Student: The target is a DUF4240 domain-containing protein from Bacteroidota.

Target sequence: MDKKEFWQIIEAAKTAAHGDQQRQEAALIRHLAQLEPEQIVGFECRLREYLLEADHFHIMAAQKIIDGYVSDDPYLYFRCWLIGQGETVFTNALQNADSLASVMDEGYQNFEELLYVATKAFEQRTGKTEEDDTFPRNVASTQGLDYDLGSETKGEDWTESQLPKLLPKLWKKFGVA

Starting antibody Fv: VH: QVQLQQSDAELVKPGASVKISCKASGYTFTHVNIHWVKQKPEQGLEWIGYINLYSGKTKYNEKFKGKATLTADKSSSTAYMQLNSLTSEDSAVYFCKMVFEDYWGQGTTLTVSS VL: DIVMTQSQKFMSTSLGNRVSVTCKASQNVNNALAWFQQKPGQSPKTLIYSASVRESGVPDRFTGSGSGTDFTLTINNVQSEDLAEYFCQQDLGLSLTFGGGTKLEIK

A model of the two together, with the target as the first chain:
């Protein structure tokens, strides 16, 4: 799926959601279920590429400041949330994670459901009730797009003492000495 | 904002053909499916089929194969439905609709009368 | 083909009451169900999609429930503007089928 179409789908669902993640999930599934099965697979592959692209030590540092801790599942769900915010917020955060200070008022952001929308839409589109090799996550895995295993986080690792200087706007807003 | 604008009402004789249009605007997606729906007075709604505006791919309800032909002009974002060999049973209001961003056209009334 | 059945063709109620319109699918449609309101001479208007998700601008007194084969549209505190025909639609596999409709009247 081309990048422009992916973001148009994400942003249309965000607009329809009016700040409610359950509505955002439903809007994503409703839209994706109108596509050909191959296009639904294309959405999953693009999603996983963005999840891998967002795996960066400065994004992890941002969550550490905002939430006070970071671990594998909450970090994945935070990146799902970041993608769910749309292209501008996502791109700005990858360029400089401190940009999140201007768009966030509270911590513990989580959009785990984004991981499942393509599979659910595929079931609706095809009427299949059991996953097989044609399902989005199975195809993505055979293409090596795996966000759960063995990906190396990009950028330079940090220590907690470095965080106030690395991400000063986020630290001022959320930091705890 | 998505809009679906249908062509004007038609009064036609039995045996004729008619072509109804549905122009889509205000959308940004390349995978737009336009569905067509028939509504007779005192009867329910019947799905006729859909057409993708960009690929031209169609799917028909078996009841309407041979009666309806769906085409599209992607340069004008317009879907067309042609109804052939018209009888009084084809007298109805015909809607086009999208499922995502769930919009309905205003309807086109077809009257088949001798 | 998936058949959608609305067993009540007409329902009568009083202003302020609660009414429930039912829809039954001949086979599992998961949550691929929408509810529409149609007033005479108008295009249908979407109320609920994905069985339970209210469309933008639809009053809170409209709620959808159910999944699989049995679905309900509930209208709380019925208002005069709710006098309309209500019908369900399934869209599993991009093949639409519609319920026969339920006309809501006020005594």

Tutor: All structures and outcomes here are a model's predictions, plausible but unconfirmed by experiment.

Student: Numbering each chain sequentially, what does heavy-chain F100R do?

Tutor: Predicted affinity is far lower. In CDR-H3, F100 rests against target A12 and H31; with arginine, the model cannot place the antibody reliably. A positive charge may be unwelcome so near target R30.

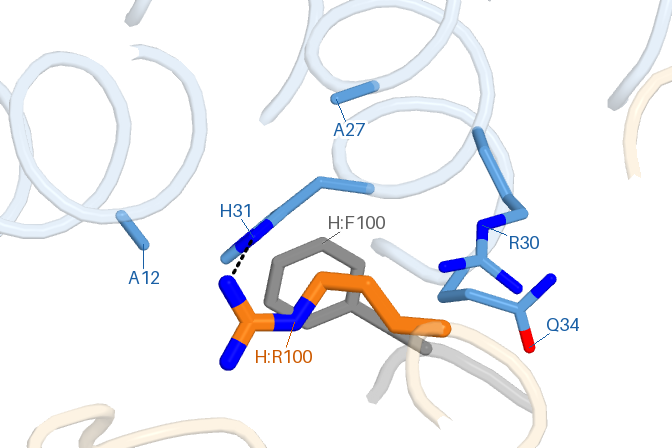
Heavy-chain F100R, old side chain gray and new orange, with target A12, R30 and H31 in blue. Dashes in these pictures mark polar contacts in a single prediction; the text counts only contacts that most of the models share.

Student: What about heavy-chain Y50F with light-chain L94I?

Tutor: The pair is expected to hurt. Heavy-chain 50 loses its faint contact with target E36 and R125. Light-chain 94 keeps target R125 but loses Q34, perhaps because isoleucine branches closer to the backbone.

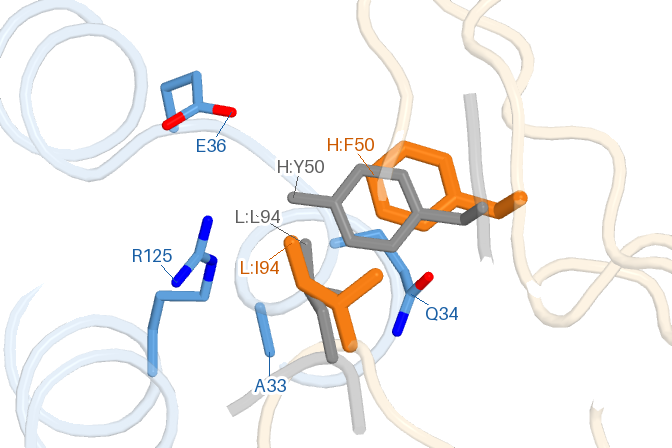
Heavy-chain Y50F and light-chain L94I near target Q34, E36 and R125.

Student: And light-chain Y49D?

Tutor: It is far less likely to bind, by the model. This framework tyrosine lies against target A26 and R30, and no dependable pose emerges with aspartate. Despite the nearby arginine, a long nonpolar surface seems more useful here than a short acid.

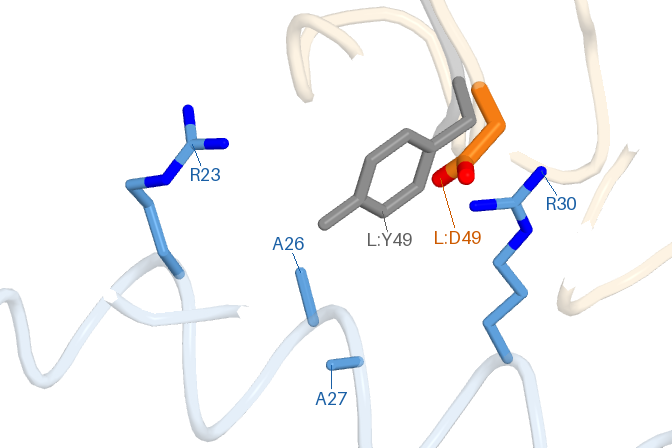
Light-chain Y49D, overlaid on the parent's pose, near target A26 and R30.

Student: How do heavy-chain F29L and light-chain S56Q fare?

Tutor: Predicted affinity is higher, and this becomes the parent sequence. In CDR-H1, leucine keeps target Q8, A12 and H31 but gives up I9. In CDR-L2, glutamine packs against target H18, where serine makes a hydrogen bond. Neither change obviously explains the gain.

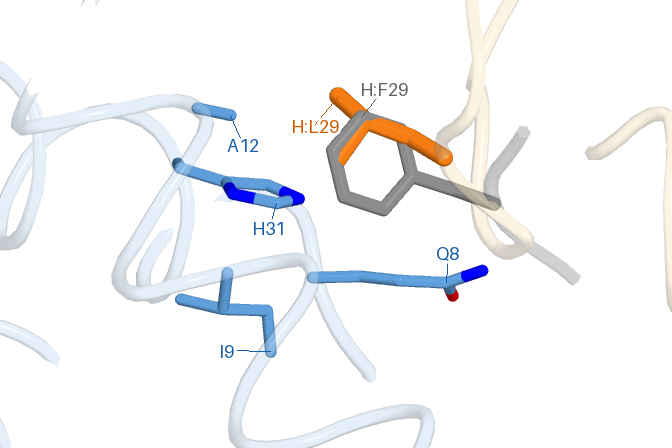
Heavy-chain F29L beside target Q8, I9, A12 and H31.

Student: What happens with heavy-chain T28G and light-chain L94Y?

Tutor: They are predicted to destabilize the complex. Heavy-chain 28 loses its backbone hydrogen bond to target Q8, although heavy-chain T30 and Y50 gain bonds to Q8 and E36. Like isoleucine, light-chain Y94 keeps target R125 but loses Q34, suggesting that leucine's shape bridges them best.

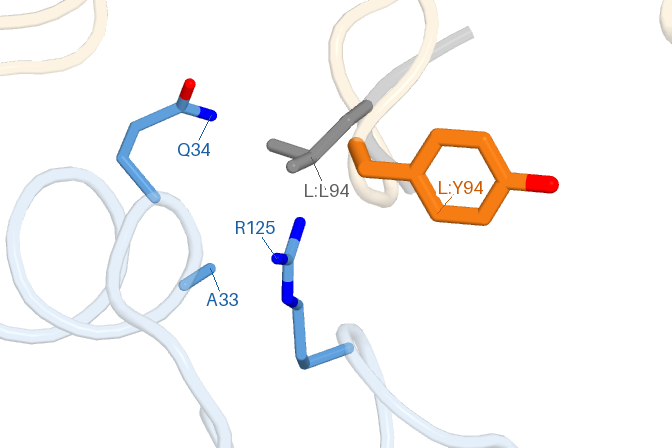
Light-chain L94Y near target Q34 and R125.

Student: What about light-chain L92R?

Tutor: It is expected to help, and joins the parent sequence. Both residues at this CDR-L3 position pack against target Q124 and hydrogen-bond to it through their backbone, so the contacts leave the gain unexplained. Arginine might suit the charge of nearby target E123.

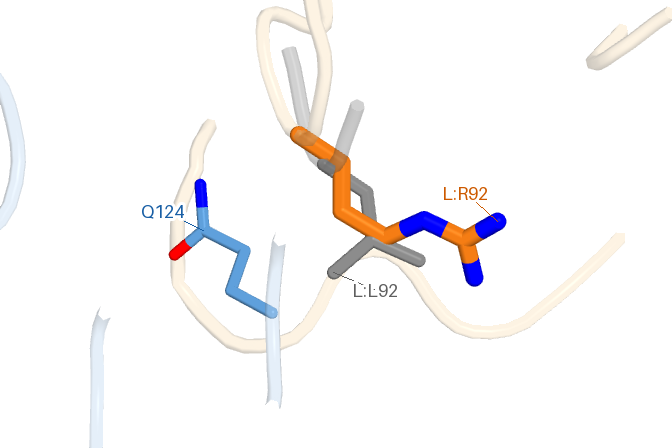
Light-chain L92R beside target Q124.

Student: And light-chain N30S, Y49F, E55I and D91G together?

Tutor: Predicted affinity is lower. Light-chain F49 keeps target R30 and adds A26, while I55 only grazes the target and S30 loses a faint contact with Q124. Glycine removes light-chain D91's salt bridge to target R30, a plausible cost, but light-chain R92 also loses its backbone bond to Q124.

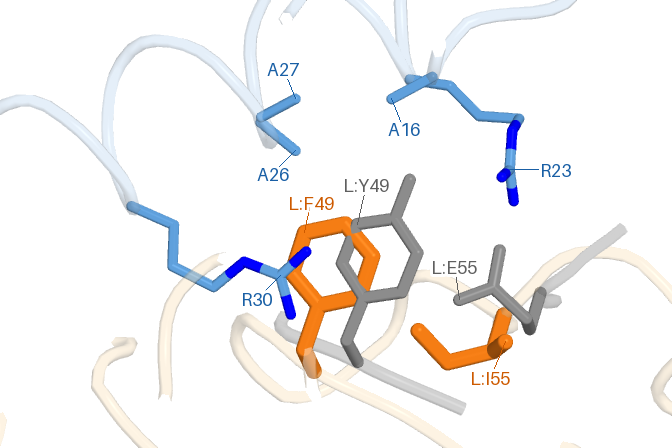
Light-chain Y49F and E55I near target R23, A26 and R30.

Student: What do light-chain N30L and Y49M do?

Tutor: They are predicted to stabilize the complex, giving a new parent sequence. In CDR-L1, leucine packs against target Q124, which asparagine hardly reaches. Flexible methionine spreads across target R23, A26 and R30, where the parent's tyrosine meets only R30. Either added nonpolar contact could be responsible.

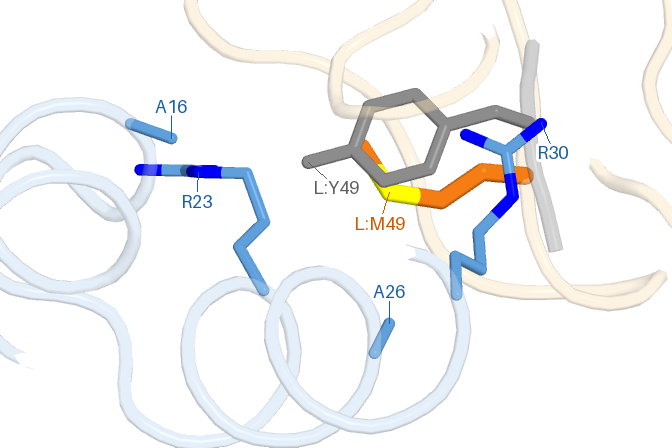
Light-chain Y49M beside target R23, A26 and R30.

Student: How about heavy-chain K57R and V99N with light-chain V53E and R92Y?

Tutor: This variant is much less likely to bind, by the model, and its pose is unresolved. In the parent, heavy-chain K57 forms a salt bridge with target E36 and V99 contacts R30 and Q34; light-chain V53 covers Q22, R23 and A26, and R92 bonds to Q124. Disturbing any of these could matter.

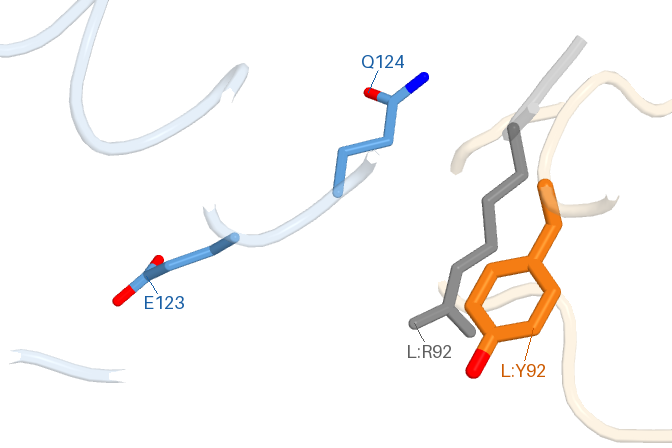
Light-chain R92Y, overlaid on the parent's pose, near target E123 and Q124.

Student: And light-chain E55W?

Tutor: Predicted affinity is essentially unchanged, so the parent sequence stays. Tryptophan packs against target A16, which glutamate only brushes, but the extra contact apparently adds little.

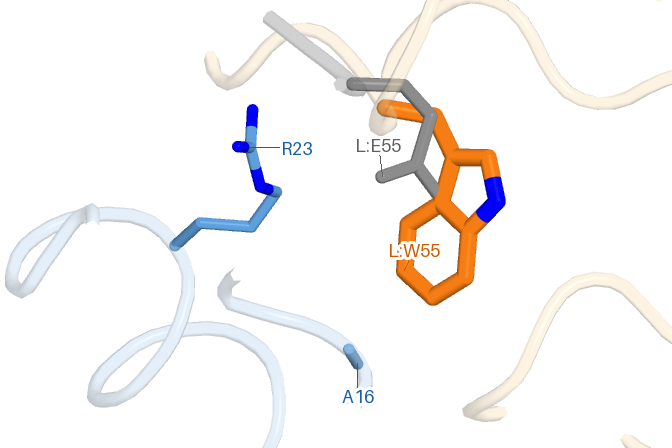
Light-chain E55W near target A16 and R23.

Student: What about heavy-chain T28L, N52D and E101I with light-chain E55D?

Tutor: The set is expected to help, and becomes the parent sequence. Heavy-chain 28 still skims target Q8, 52 still has no lasting contact, and 101 loosens against A16. Light-chain D55 just grazes target R23. These contacts do not account for the improvement.

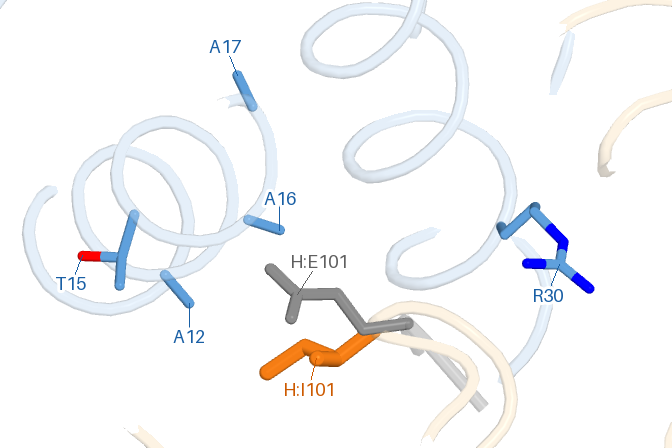
Heavy-chain E101I near target A12, A16 and R30.

Student: What follows from heavy-chain L28I and D102R?

Tutor: They are predicted to destabilize the complex greatly. Isoleucine packs more closely against target Q8, but CDR-H3 loses D102's salt bridge to target R30, and CDR-H1 loses several contacts. Reversing the charge opposite an arginine is the likelier cause.

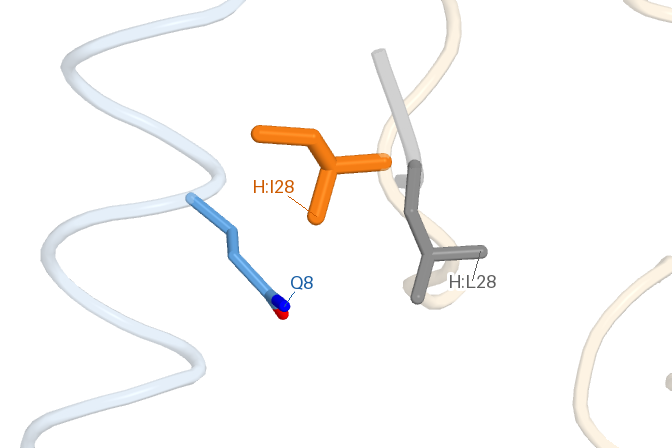
Heavy-chain L28I beside target Q8.

Student: And heavy-chain F100Q?

Tutor: Predicted affinity is higher, and the parent sequence takes it on. Phenylalanine packs against target A12, R30 and H31; glutamine hydrogen-bonds to H31 and packs against H31 and Q34, while heavy-chain I101 takes over A12. Unlike arginine, its amide offers hydrogen bonding without charge, which may explain the difference.

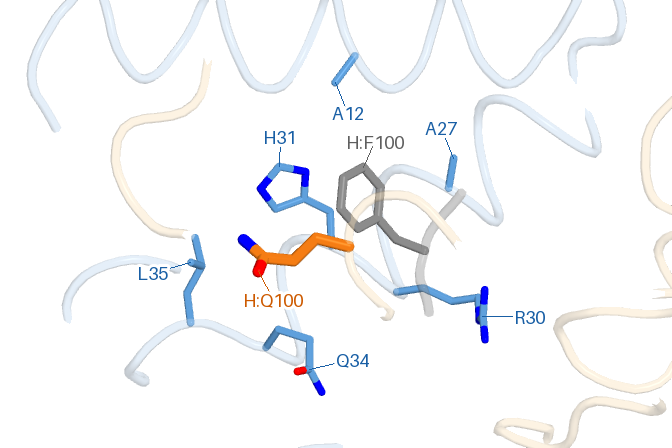
Heavy-chain F100Q among target A12, R30, H31 and Q34.

Student: How do heavy-chain V99E and light-chain R92H compare?

Tutor: They are expected to hurt badly. Heavy-chain E99 keeps target Q34 and gains a backbone bond to R30, but neighboring Q100 loses its bond to target H31. Light-chain H92 gives up arginine's hydrogen bonds to target Q124. Both CDR3 loops lose contacts, so either mutation could be costly.

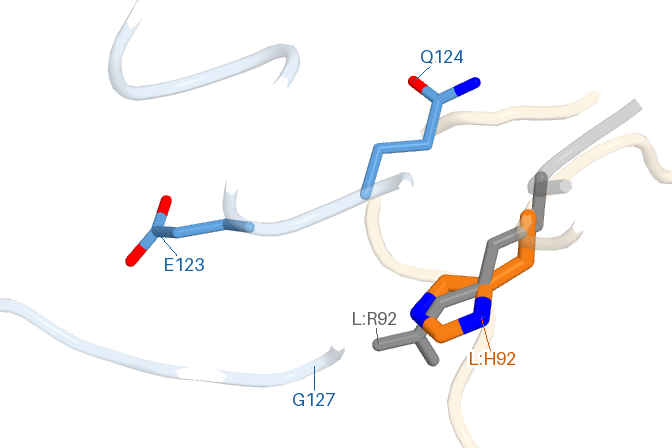
Light-chain R92H near target E123 and Q124.

Student: What about heavy-chain L29Q and I101L with light-chain D55R and L94E?

Tutor: Predicted affinity is much lower, with no trustworthy pose. Heavy-chain L29 packs against target Q8 and H31, and light-chain L94 against Q34 and R125, so polar replacements may fit poorly. Heavy-chain I101's contact with target A12 could also suffer, and light-chain R55 might repel target R23.

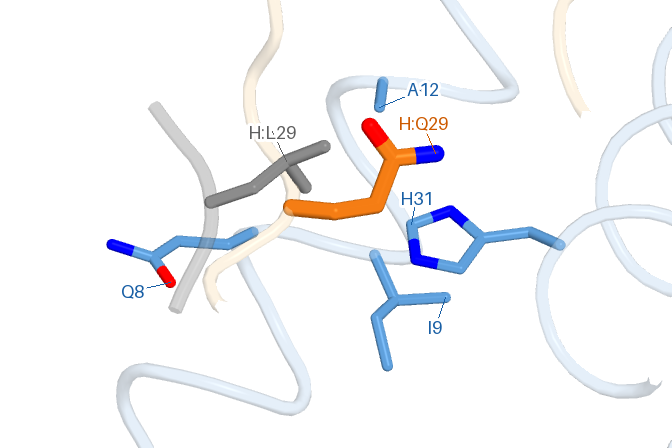
Heavy-chain L29Q, overlaid on the parent's pose, near target Q8, A12 and H31.

Student: And heavy-chain H31N with light-chain R92L?

Tutor: The variant is less likely to bind, by the model. Heavy-chain H31 hydrogen-bonds to target E5 and Q39; the smaller asparagine only packs against L35. Light-chain L92 retains packing and its backbone bond to target Q124, but loses the bond to Q124's own backbone. Reversing the earlier L92R gain probably contributes.

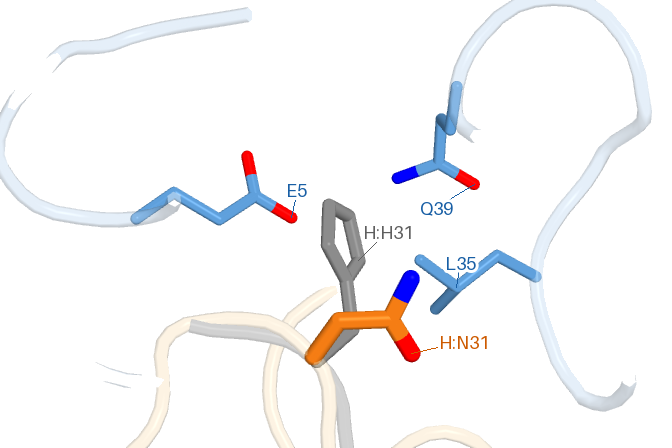
Heavy-chain H31N near target E5, L35 and Q39.

Student: What do heavy-chain L29I and D102P do with light-chain V53G and D91Y?

Tutor: They are predicted to destabilize the complex severely. Heavy-chain I29 and light-chain G53 lose their packing against the target. Both aspartates' salt bridges to target R30 disappear, and although tyrosine packs against that arginine, neither replacement can balance its charge.

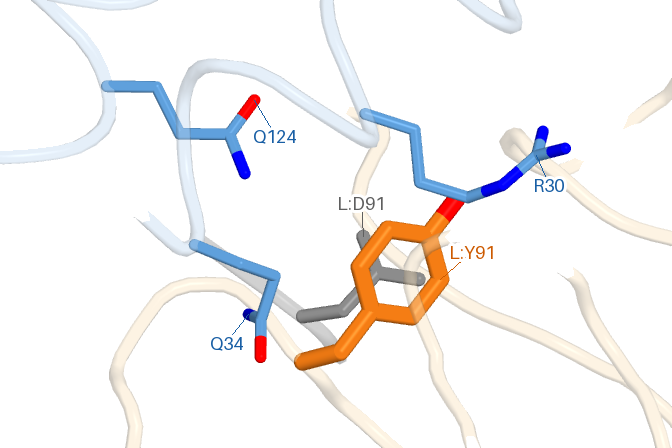
Light-chain D91Y near target R30, Q34 and Q124.

Student: Which design is best overall?

Tutor: The parent sequence with heavy-chain F100Q, whose predicted affinity is far higher than at the start and whose interface is confidently modelled. It also carries heavy-chain T28L, F29L, N52D and E101I, and light-chain N30L, Y49M, E55D, S56Q and L92R.

Final sequence: VH: QVQLQQSDAELVKPGASVKISCKASGYLLTHVNIHWVKQKPEQGLEWIGYIDLYSGKTKYNEKFKGKATLTADKSSSTAYMQLNSLTSEDSAVYFCKMVQIDYWGQGTTLTVSS VL: DIVMTQSQKFMSTSLGNRVSVTCKASQNVLNALAWFQQKPGQSPKTLIMSASVRDQGVPDRFTGSGSGTDFTLTINNVQSEDLAEYFCQQDRGLSLTFGGGTKLEIK

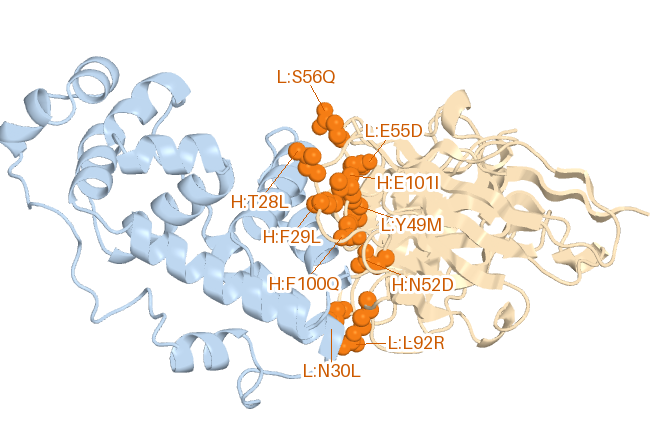
The final complex, target pale blue and antibody pale orange, with mutated side chains as orange spheres.

Student: What does this target want from a binder?

Tutor: The predictions favor two acids at target R30, heavy-chain D102 and light-chain D91, with a long nonpolar side chain such as light-chain M49 alongside. Single mutations support glutamine at heavy-chain 100, facing target H31 and Q34, and arginine at light-chain 92, facing Q124.

With less certainty, since they change only in groups, the model prefers heavy-chain H31 bonding to target E5 and Q39, heavy-chain K57 paired with E36, and nonpolar packing from heavy-chain L29 and V99 and light-chain L30, V53 and L94. It disfavors arginine at heavy-chain 100, aspartate at light-chain 49, and variants that remove either acid facing target R30.